Client: The target is a DUF123 domain-containing protein from Thermotogae: MNKGSYLLILELEDTVVHTAGSKWELSAGYYVYVGSAMGTLTGRLKRHLESKDTTHWHIDHLRPENNMVAAILIPSGRRIEEQLSNFLSSVAEPVRGFGCSDCNAQSNLYRVDQSVLQKVLVQILNMRREDS

The starting design is a 68-residue minibinder: MEIKMFPEYIIALIKIPKGDKEKRIEETQKALEKVLKKIKEKGKKPKGPSNIEEFEKKFDESLKEVLQ

Predicted structure:
Amino acid sequence: MNKGSYLLILELEDTVVHTAGSKWELSAGYYVYVGSAMGTLTGRLKRHLESKDTTHWHIDHLRPENNMVAAILIPSGRRIEEQLSNFLSSVAEPVRGFGCSDCNAQSNLYRVDQSVLQKVLVQILNMRREDS
Amino acid sequence: MEIKMFPEYIIALIKIPKGDKEKRIEETQKALEKVLKKIKEKGKKPKGPSNIEEFEKKFDESLKEVLQ
């Protein structure tokens, strides 16, 4: 199954992101971006790693082609990114309003460290067990 | 290039290599294809680990290697 949810782990330096409607100031550190690929996971990750002249999505402003250090793949016929983002908001600092505006989550982008990423993995495992 | 697969959970952690962008994309795509092939072979039903503490330790070690 070449679709489902994914997490991008980015290592960023201090940066400022400007879009037409928003401004974010991000301190240096590790961040996780929660996304879904209802087309293909392979195609979506390739797009994130390709050089882009146009910043179409909020994440494009973070230059994932340069700054992505890892990815976690969660193949499934169901999308779980909103559930993951809601969990992340309980354990990590959100970059408020970053990403999709149509979901109930506070953000698709969260500042993290190894401890937070460990908690996210345990949550993914629990969610997968409940599906069976 | 390091790929950590957890096929019983249908979850994979992929380290993105540093260096040449074309090689980064090619190696990542090869890693993705290996992951998806393995998941297809397992029939797509997740199973829990027999020892969750051992699994968490392995993931923590893998994450340290990725994040240095």

How does it sit?

Consultant: Every structure and outcome here is computed, not measured. The binder's second strand pairs with a target strand, Ala12 and Ile14 making backbone hydrogen bonds to target Leu73 and Ala71. Its first helix lays Ile25, Thr28 and Leu32 along the target helix bearing Thr42, Leu45 and Leu49. Its second helix sets Phe55, Phe59 and Leu63 against target Leu117, Leu121 and Leu125. This design is the running best until a candidate improves on it, and only improvements carry forward.

Client: What are binder replacements Leu13 to Ile and Ile14 to Ala predicted to do to binding?

Consultant: Likely diminish it. On the pairing strand, Ile13 only grazes target Ile72, where leucine fits snugly. Ala14 keeps the backbone bond but loses target Leu73. This suggests that the pairing needs side-chain support.

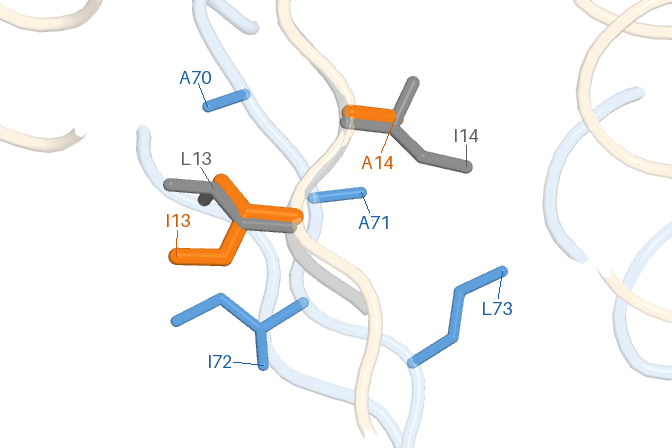
Binder Leu13 to Ile and Ile14 to Ala beside target Ala71, Ile72 and Leu73, with old side chains gray, new ones orange and target residues blue. In every panel, a dashed line is a polar contact in that particular model; some don't hold up in repeat predictions, and the text doesn't count them.

Client: In what direction, if any, would Ala12 to Phe, Leu36 to Gln and Lys64 to His move binding?

Consultant: It is predicted to stay put. Phe12 adds contact with target Pro75, while helical positions 36 and 64 loosen from target Asn2 and Gln114. Gains and losses may cancel.

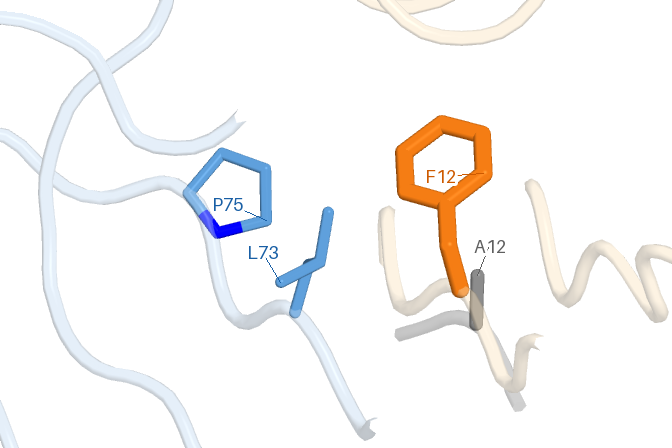
Ala12 to Phe, with target Leu73 and Pro75.

Client: Is Gln29 to Met with Leu67 to Tyr predicted to bind weaker than the running best, or stronger?

Consultant: Weaker, most likely. Met29 touches target Thr42 and Lys46 but loses glutamine's hydrogen bond to the Thr42 backbone. Near the binder's end, Tyr67 trades a bond to target Tyr30 for bonds to the target backbone at Asp113 and Gln114. The contacts don't clearly explain the decline.

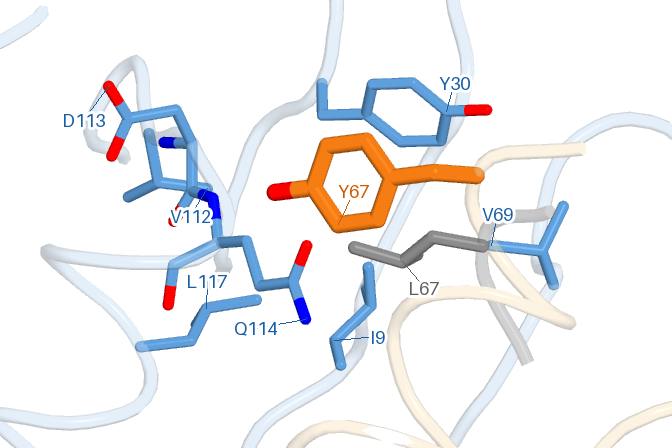
Leu67 to Tyr, with target Tyr30, Asp113, Gln114 and Leu117.

Client: What are Lys21 to Leu, Phe59 to Met and Leu63 to Asn likely to do?

Consultant: They are expected to diminish binding greatly, and no reliable complex emerges. Leucine cannot reproduce Lys21's hydrogen bond to target Ser51, and the other replacements may weaken the nonpolar cover over target Leu117 and Leu121.

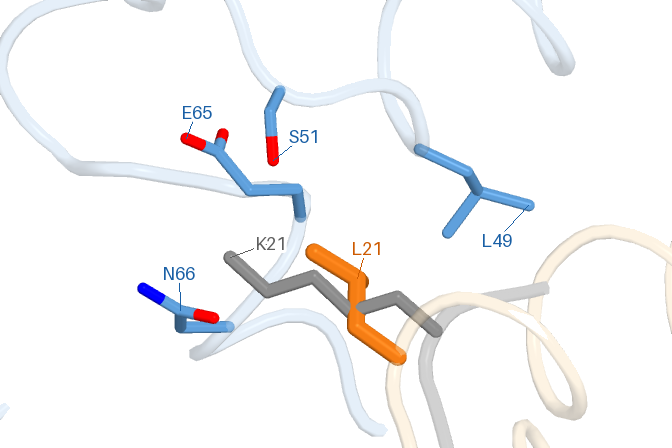
Lys21 to Leu, with target Leu49, Ser51, Glu65 and Asn66.

Client: Which way, if any, would Glu56 to Lys and Asp60 to Asn move binding?

Consultant: Upward, by prediction, so both join the running best. On the second helix, Lys56 only brushes target Val122, which glutamate lies against. Asn60 keeps a backbone bond to target Gln114 and adds contact with target Gln118. Removing negative charge may suit this face, though the contacts alone don't explain the gain.

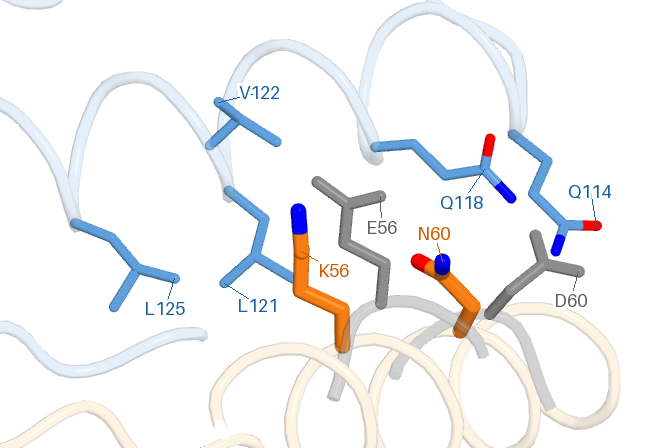
Glu56 to Lys and Asp60 to Asn, with target Gln114, Gln118 and Val122.

Client: Would Thr28 to Leu with Phe59 to Tyr be expected to bind weaker or stronger?

Consultant: Weaker, most likely. Leu28 reaches target Leu45 as well as Leu49. Tyr59 bonds to the backbone of target Leu117 but loses phenylalanine's contact with target Ile72. Burying a hydroxyl in this greasy patch may cost more than the bond repays.

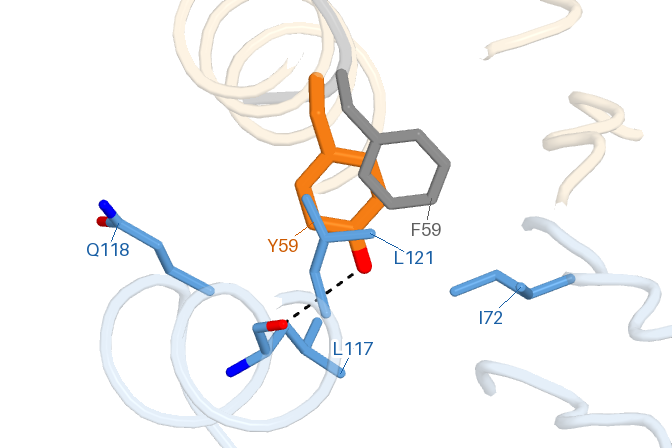
Phe59 to Tyr, with target Ile72, Leu117 and Leu121.

Client: What are Tyr9 to Val, Ile25 to Met and Leu36 to Pro expected to do to binding?

Consultant: Likely diminish it. Loop residue Val9 loses tyrosine's hydrogen bonding to target Ser132, and Met25 loses target Lys46. Pro36 still meets target Asn2, but proline lacks a backbone amide hydrogen and may strain the first helix.

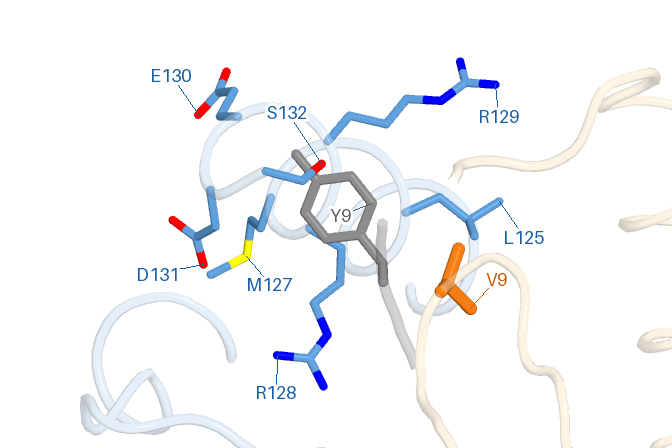
Tyr9 to Val, with target Leu125, Arg128, Arg129 and Ser132.

Client: In what direction would Phe6 to His, Ile14 to Val and Leu67 to Ile move binding?

Consultant: No direction is predicted. Position 6, on the first strand, hardly meets the target either way. Val14 retains target Ala71 and Leu73, and Ile67 still rests on target Tyr30, though without the hydrogen bond. Similar nonpolar side chains seem to do similar work.

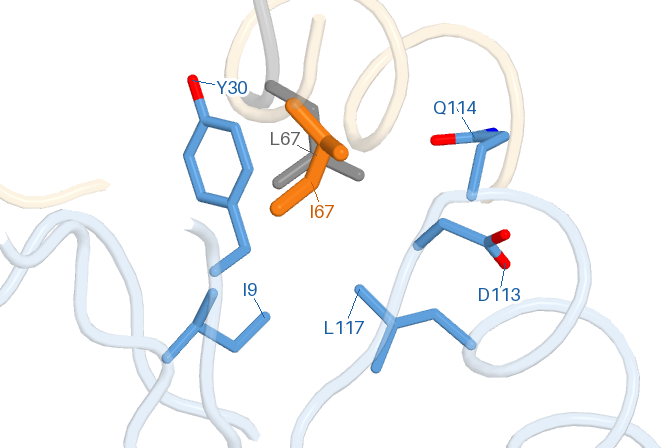
Leu67 to Ile, with target Tyr30, Gln114 and Leu117.

Client: Is a candidate with Arg24 to Tyr, Leu32 to Glu and Leu36 to Met predicted to bind weaker or stronger?

Consultant: Much weaker, most likely, with no dependable placement on the target. Arg24 normally bonds to the backbone of target Glu65 and Met68, while Leu32 nestles among target Thr42, Leu45 and Leu73. Burying a charge there is a plausible cause, though not an isolated one.

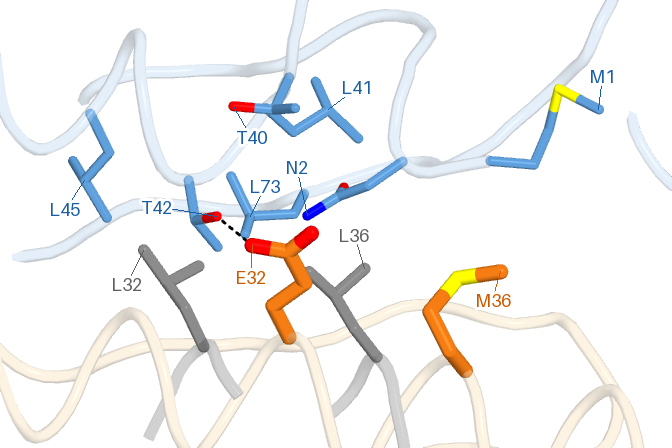
Leu32 to Glu and Leu36 to Met, with target Asn2, Thr42, Leu45 and Leu73.

Client: What's Ile14 to Trp alone likely to do?

Consultant: It is predicted to diminish binding sharply. The backbone bond to target Ala71 and the contact with target Leu73 disappear, leaving Trp14 skimming target Val69 and Ala70. The ring appears too bulky to let the strands pair here.

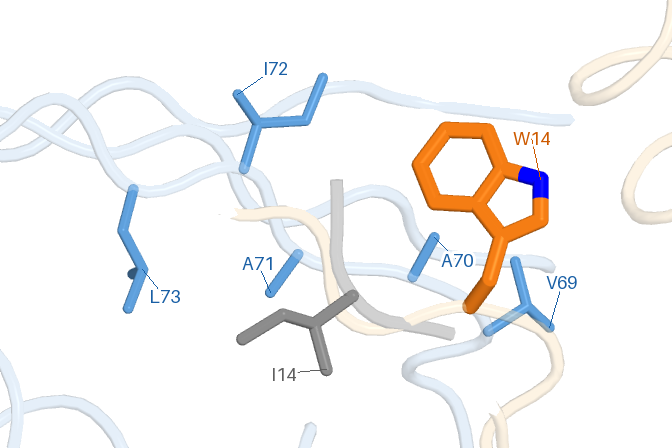
Ile14 to Trp, with target Val69 through Leu73.

Client: Which way would Ala12 to Val, Phe55 to Gln and Phe59 to His move binding?

Consultant: Far downward, by prediction. Val12 keeps its backbone bond to target Leu73. Both phenylalanines cover target Leu121, and neither polar successor does, so losing that hydrophobic cover is a reasonable explanation.

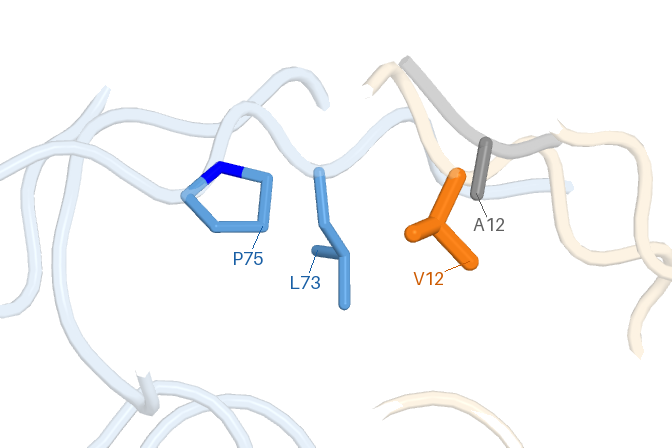
Ala12 to Val, with target Leu73 and Pro75.

Client: Would Ile10 to Phe, Leu36 to Phe and Gly48 to Leu make predicted binding weaker or stronger?

Consultant: Much stronger, most likely, and all three enter the running best. Strand residue Phe10 gains target Pro75. Phe36 extends beyond target Asn2 to Met1, Leu41 and Pro75. In the loop, Leu48 meets target Arg128 and Arg129, where glycine has no lasting contact. Together, the larger side chains seem to fill unused space.

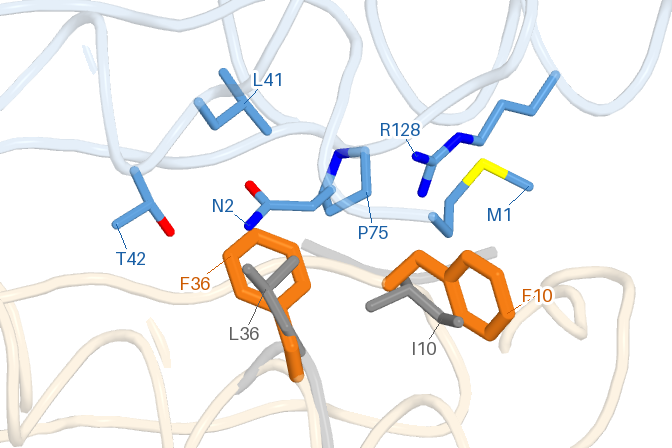
Ile10 to Phe and Leu36 to Phe, with target Met1, Leu41, Pro75 and Arg128.

Client: What are Ile16 to Ala, Phe55 to Asn and Val66 to Trp likely to do?

Consultant: They are expected to diminish binding severely, leaving no trustworthy bound structure. Alanine probably cannot replace loop residue Ile16 across target Met68, Val69 and Ala70. Polar Asn55 is a poor match for target Leu121 and Leu125, and Trp66 may crowd a strand that valine just brushes.

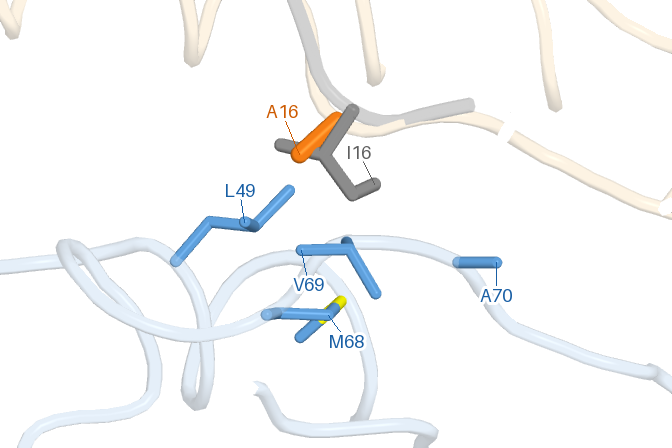
Ile16 to Ala, with target Leu49, Met68, Val69 and Ala70.

Client: In what direction would Phe10 to Ile and Gln29 to Glu move binding?

Consultant: Steeply downward, as modelled. Ile10 retains target Pro75 and Arg128, and Glu29 turns a glancing contact with target Lys46 into a salt bridge. Binder Pro46 and Leu48 do lose target Arg128, but the contacts hardly explain so large a fall.

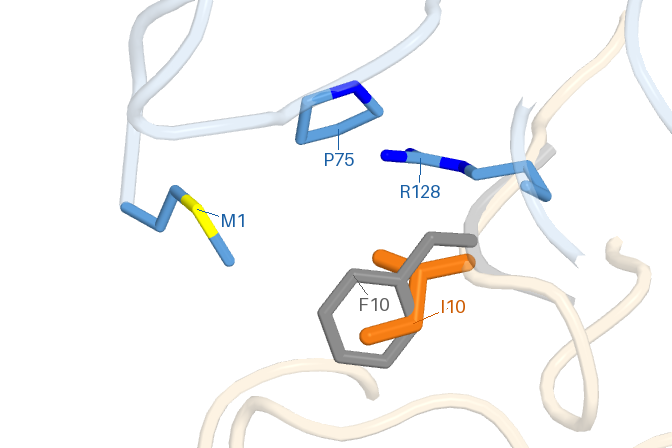
Phe10 to Ile, with target Met1, Pro75 and Arg128.

Client: Would a candidate with Ile25 to Gly, Leu32 to Thr and Pro49 to Glu be expected to bind weaker or stronger?

Consultant: Much weaker, most likely. Gly25 gives up most of isoleucine's contact with target Lys46, Leu49 and Glu50. Thr32 loses target Leu45, and loop residue Glu49 loses target Leu125. Lost nonpolar surface probably matters, and glycine may also loosen the helix.

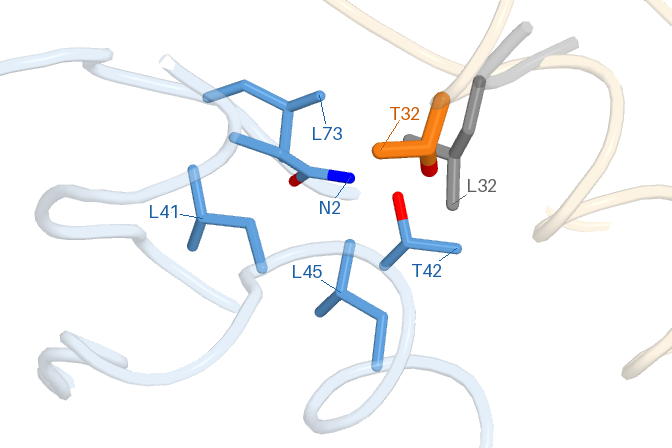
Leu32 to Thr, with target Thr42, Leu45 and Leu73.

Client: What's Ile14 to Val predicted to do by itself?

Consultant: Likely nothing. Val14 keeps the backbone bond to target Ala71. It loses target Leu73, but binder Phe36 picks that residue up, perhaps compensating. Ile14 stays.

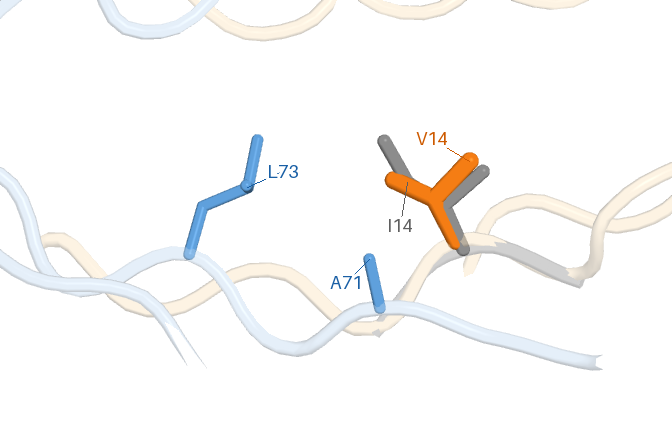
Ile14 to Val, with target Ala71 and Leu73.

Client: Which way, if any, would Leu63 to Tyr move binding?

Consultant: Upward, by prediction, and it joins the running best. Tyr63 meets target Gln114 and Leu117, as leucine does. Nearby, binder Phe59 gains target Leu117 and binder Ile52 gains target Val122. A ring with a polar tip may suit this mixed surface and seat the helix better.

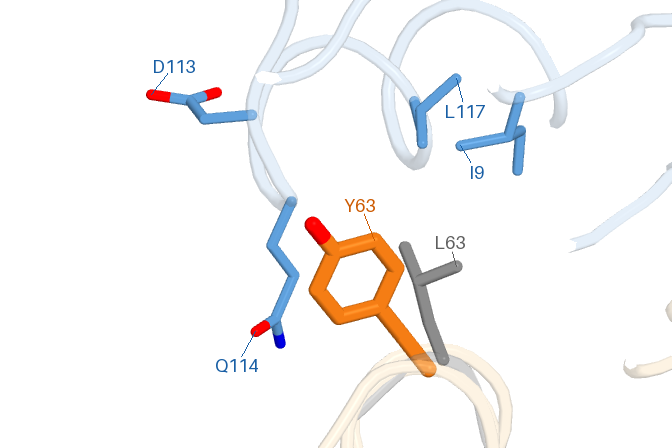
Leu63 to Tyr, with target Ile9, Asp113, Gln114 and Leu117.

Client: Would Lys21 to Ser, Lys56 to Gln and Phe59 to Ile make modelled binding weaker or stronger?

Consultant: Much weaker, most likely. Ser21 still bonds to target Ser51, but Gln56 loses target Gln118. Ile59 keeps target Leu121 while losing Leu117 and Gln118. The missing ring may leave the second helix poorly supported.

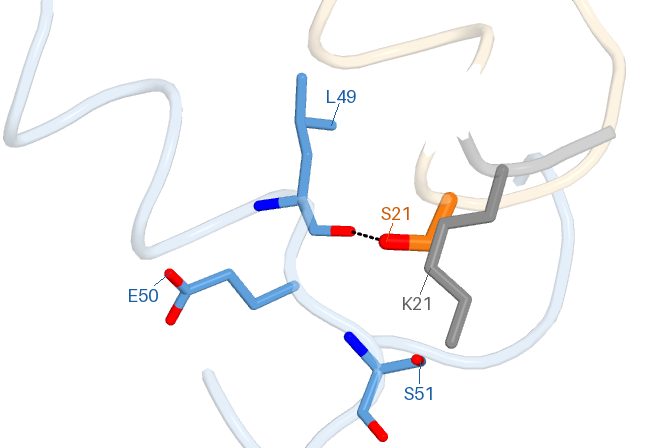
Lys21 to Ser, with target Leu49, Glu50 and Ser51.

Client: Which design is best overall?

Consultant: The one combining Glu56 to Lys, Asp60 to Asn, Ile10 to Phe, Leu36 to Phe, Gly48 to Leu and Leu63 to Tyr. It has a confidently modelled interface and is predicted to bind far better than the start.

Its sequence is: MEIKMFPEYFIALIKIPKGDKEKRIEETQKALEKVFKKIKEKGKKPKLPSNIEEFKKKFNESYKEVLQ

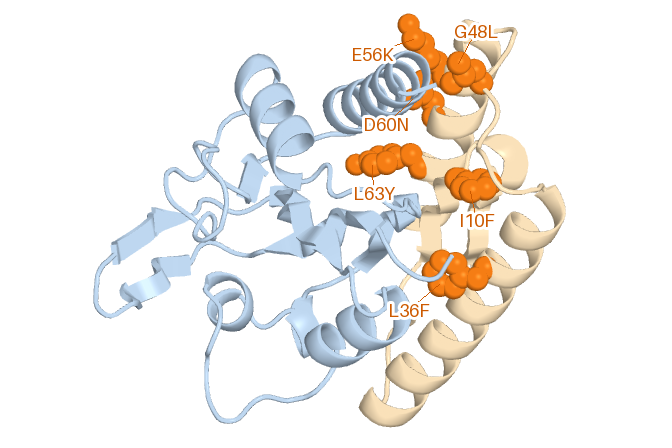
The whole final complex, target pale blue and binder pale orange, with side chains that differ from the start as orange spheres.

Client: What does this target want from a binder?

Consultant: The predictions favor a paired strand flanked by hydrophobic helix faces. Binder positions 12, 14 and 16 supply backbone bonds, with isoleucine or valine fitting at 14. The first helix does best with nonpolar Ile25 and Leu32, alongside hydrogen-bonding Lys21 and Arg24. The second does best with Phe55, Phe59 and Tyr63 along the target's leucines.

They also favor Phe10, Phe36 and Leu48 as a group, and Lys56 with Asn60 in place of acids. Only Tyr63 earns individual credit for a gain.

They disfavor tryptophan at 14. On the less direct evidence of combined replacements, they also argue against proline or glycine in the first helix, polar side chains at 32 or 55, and replacing Phe59. An added hydrogen bond or salt bridge does not assure better predicted binding, so preserving the nonpolar fit comes first.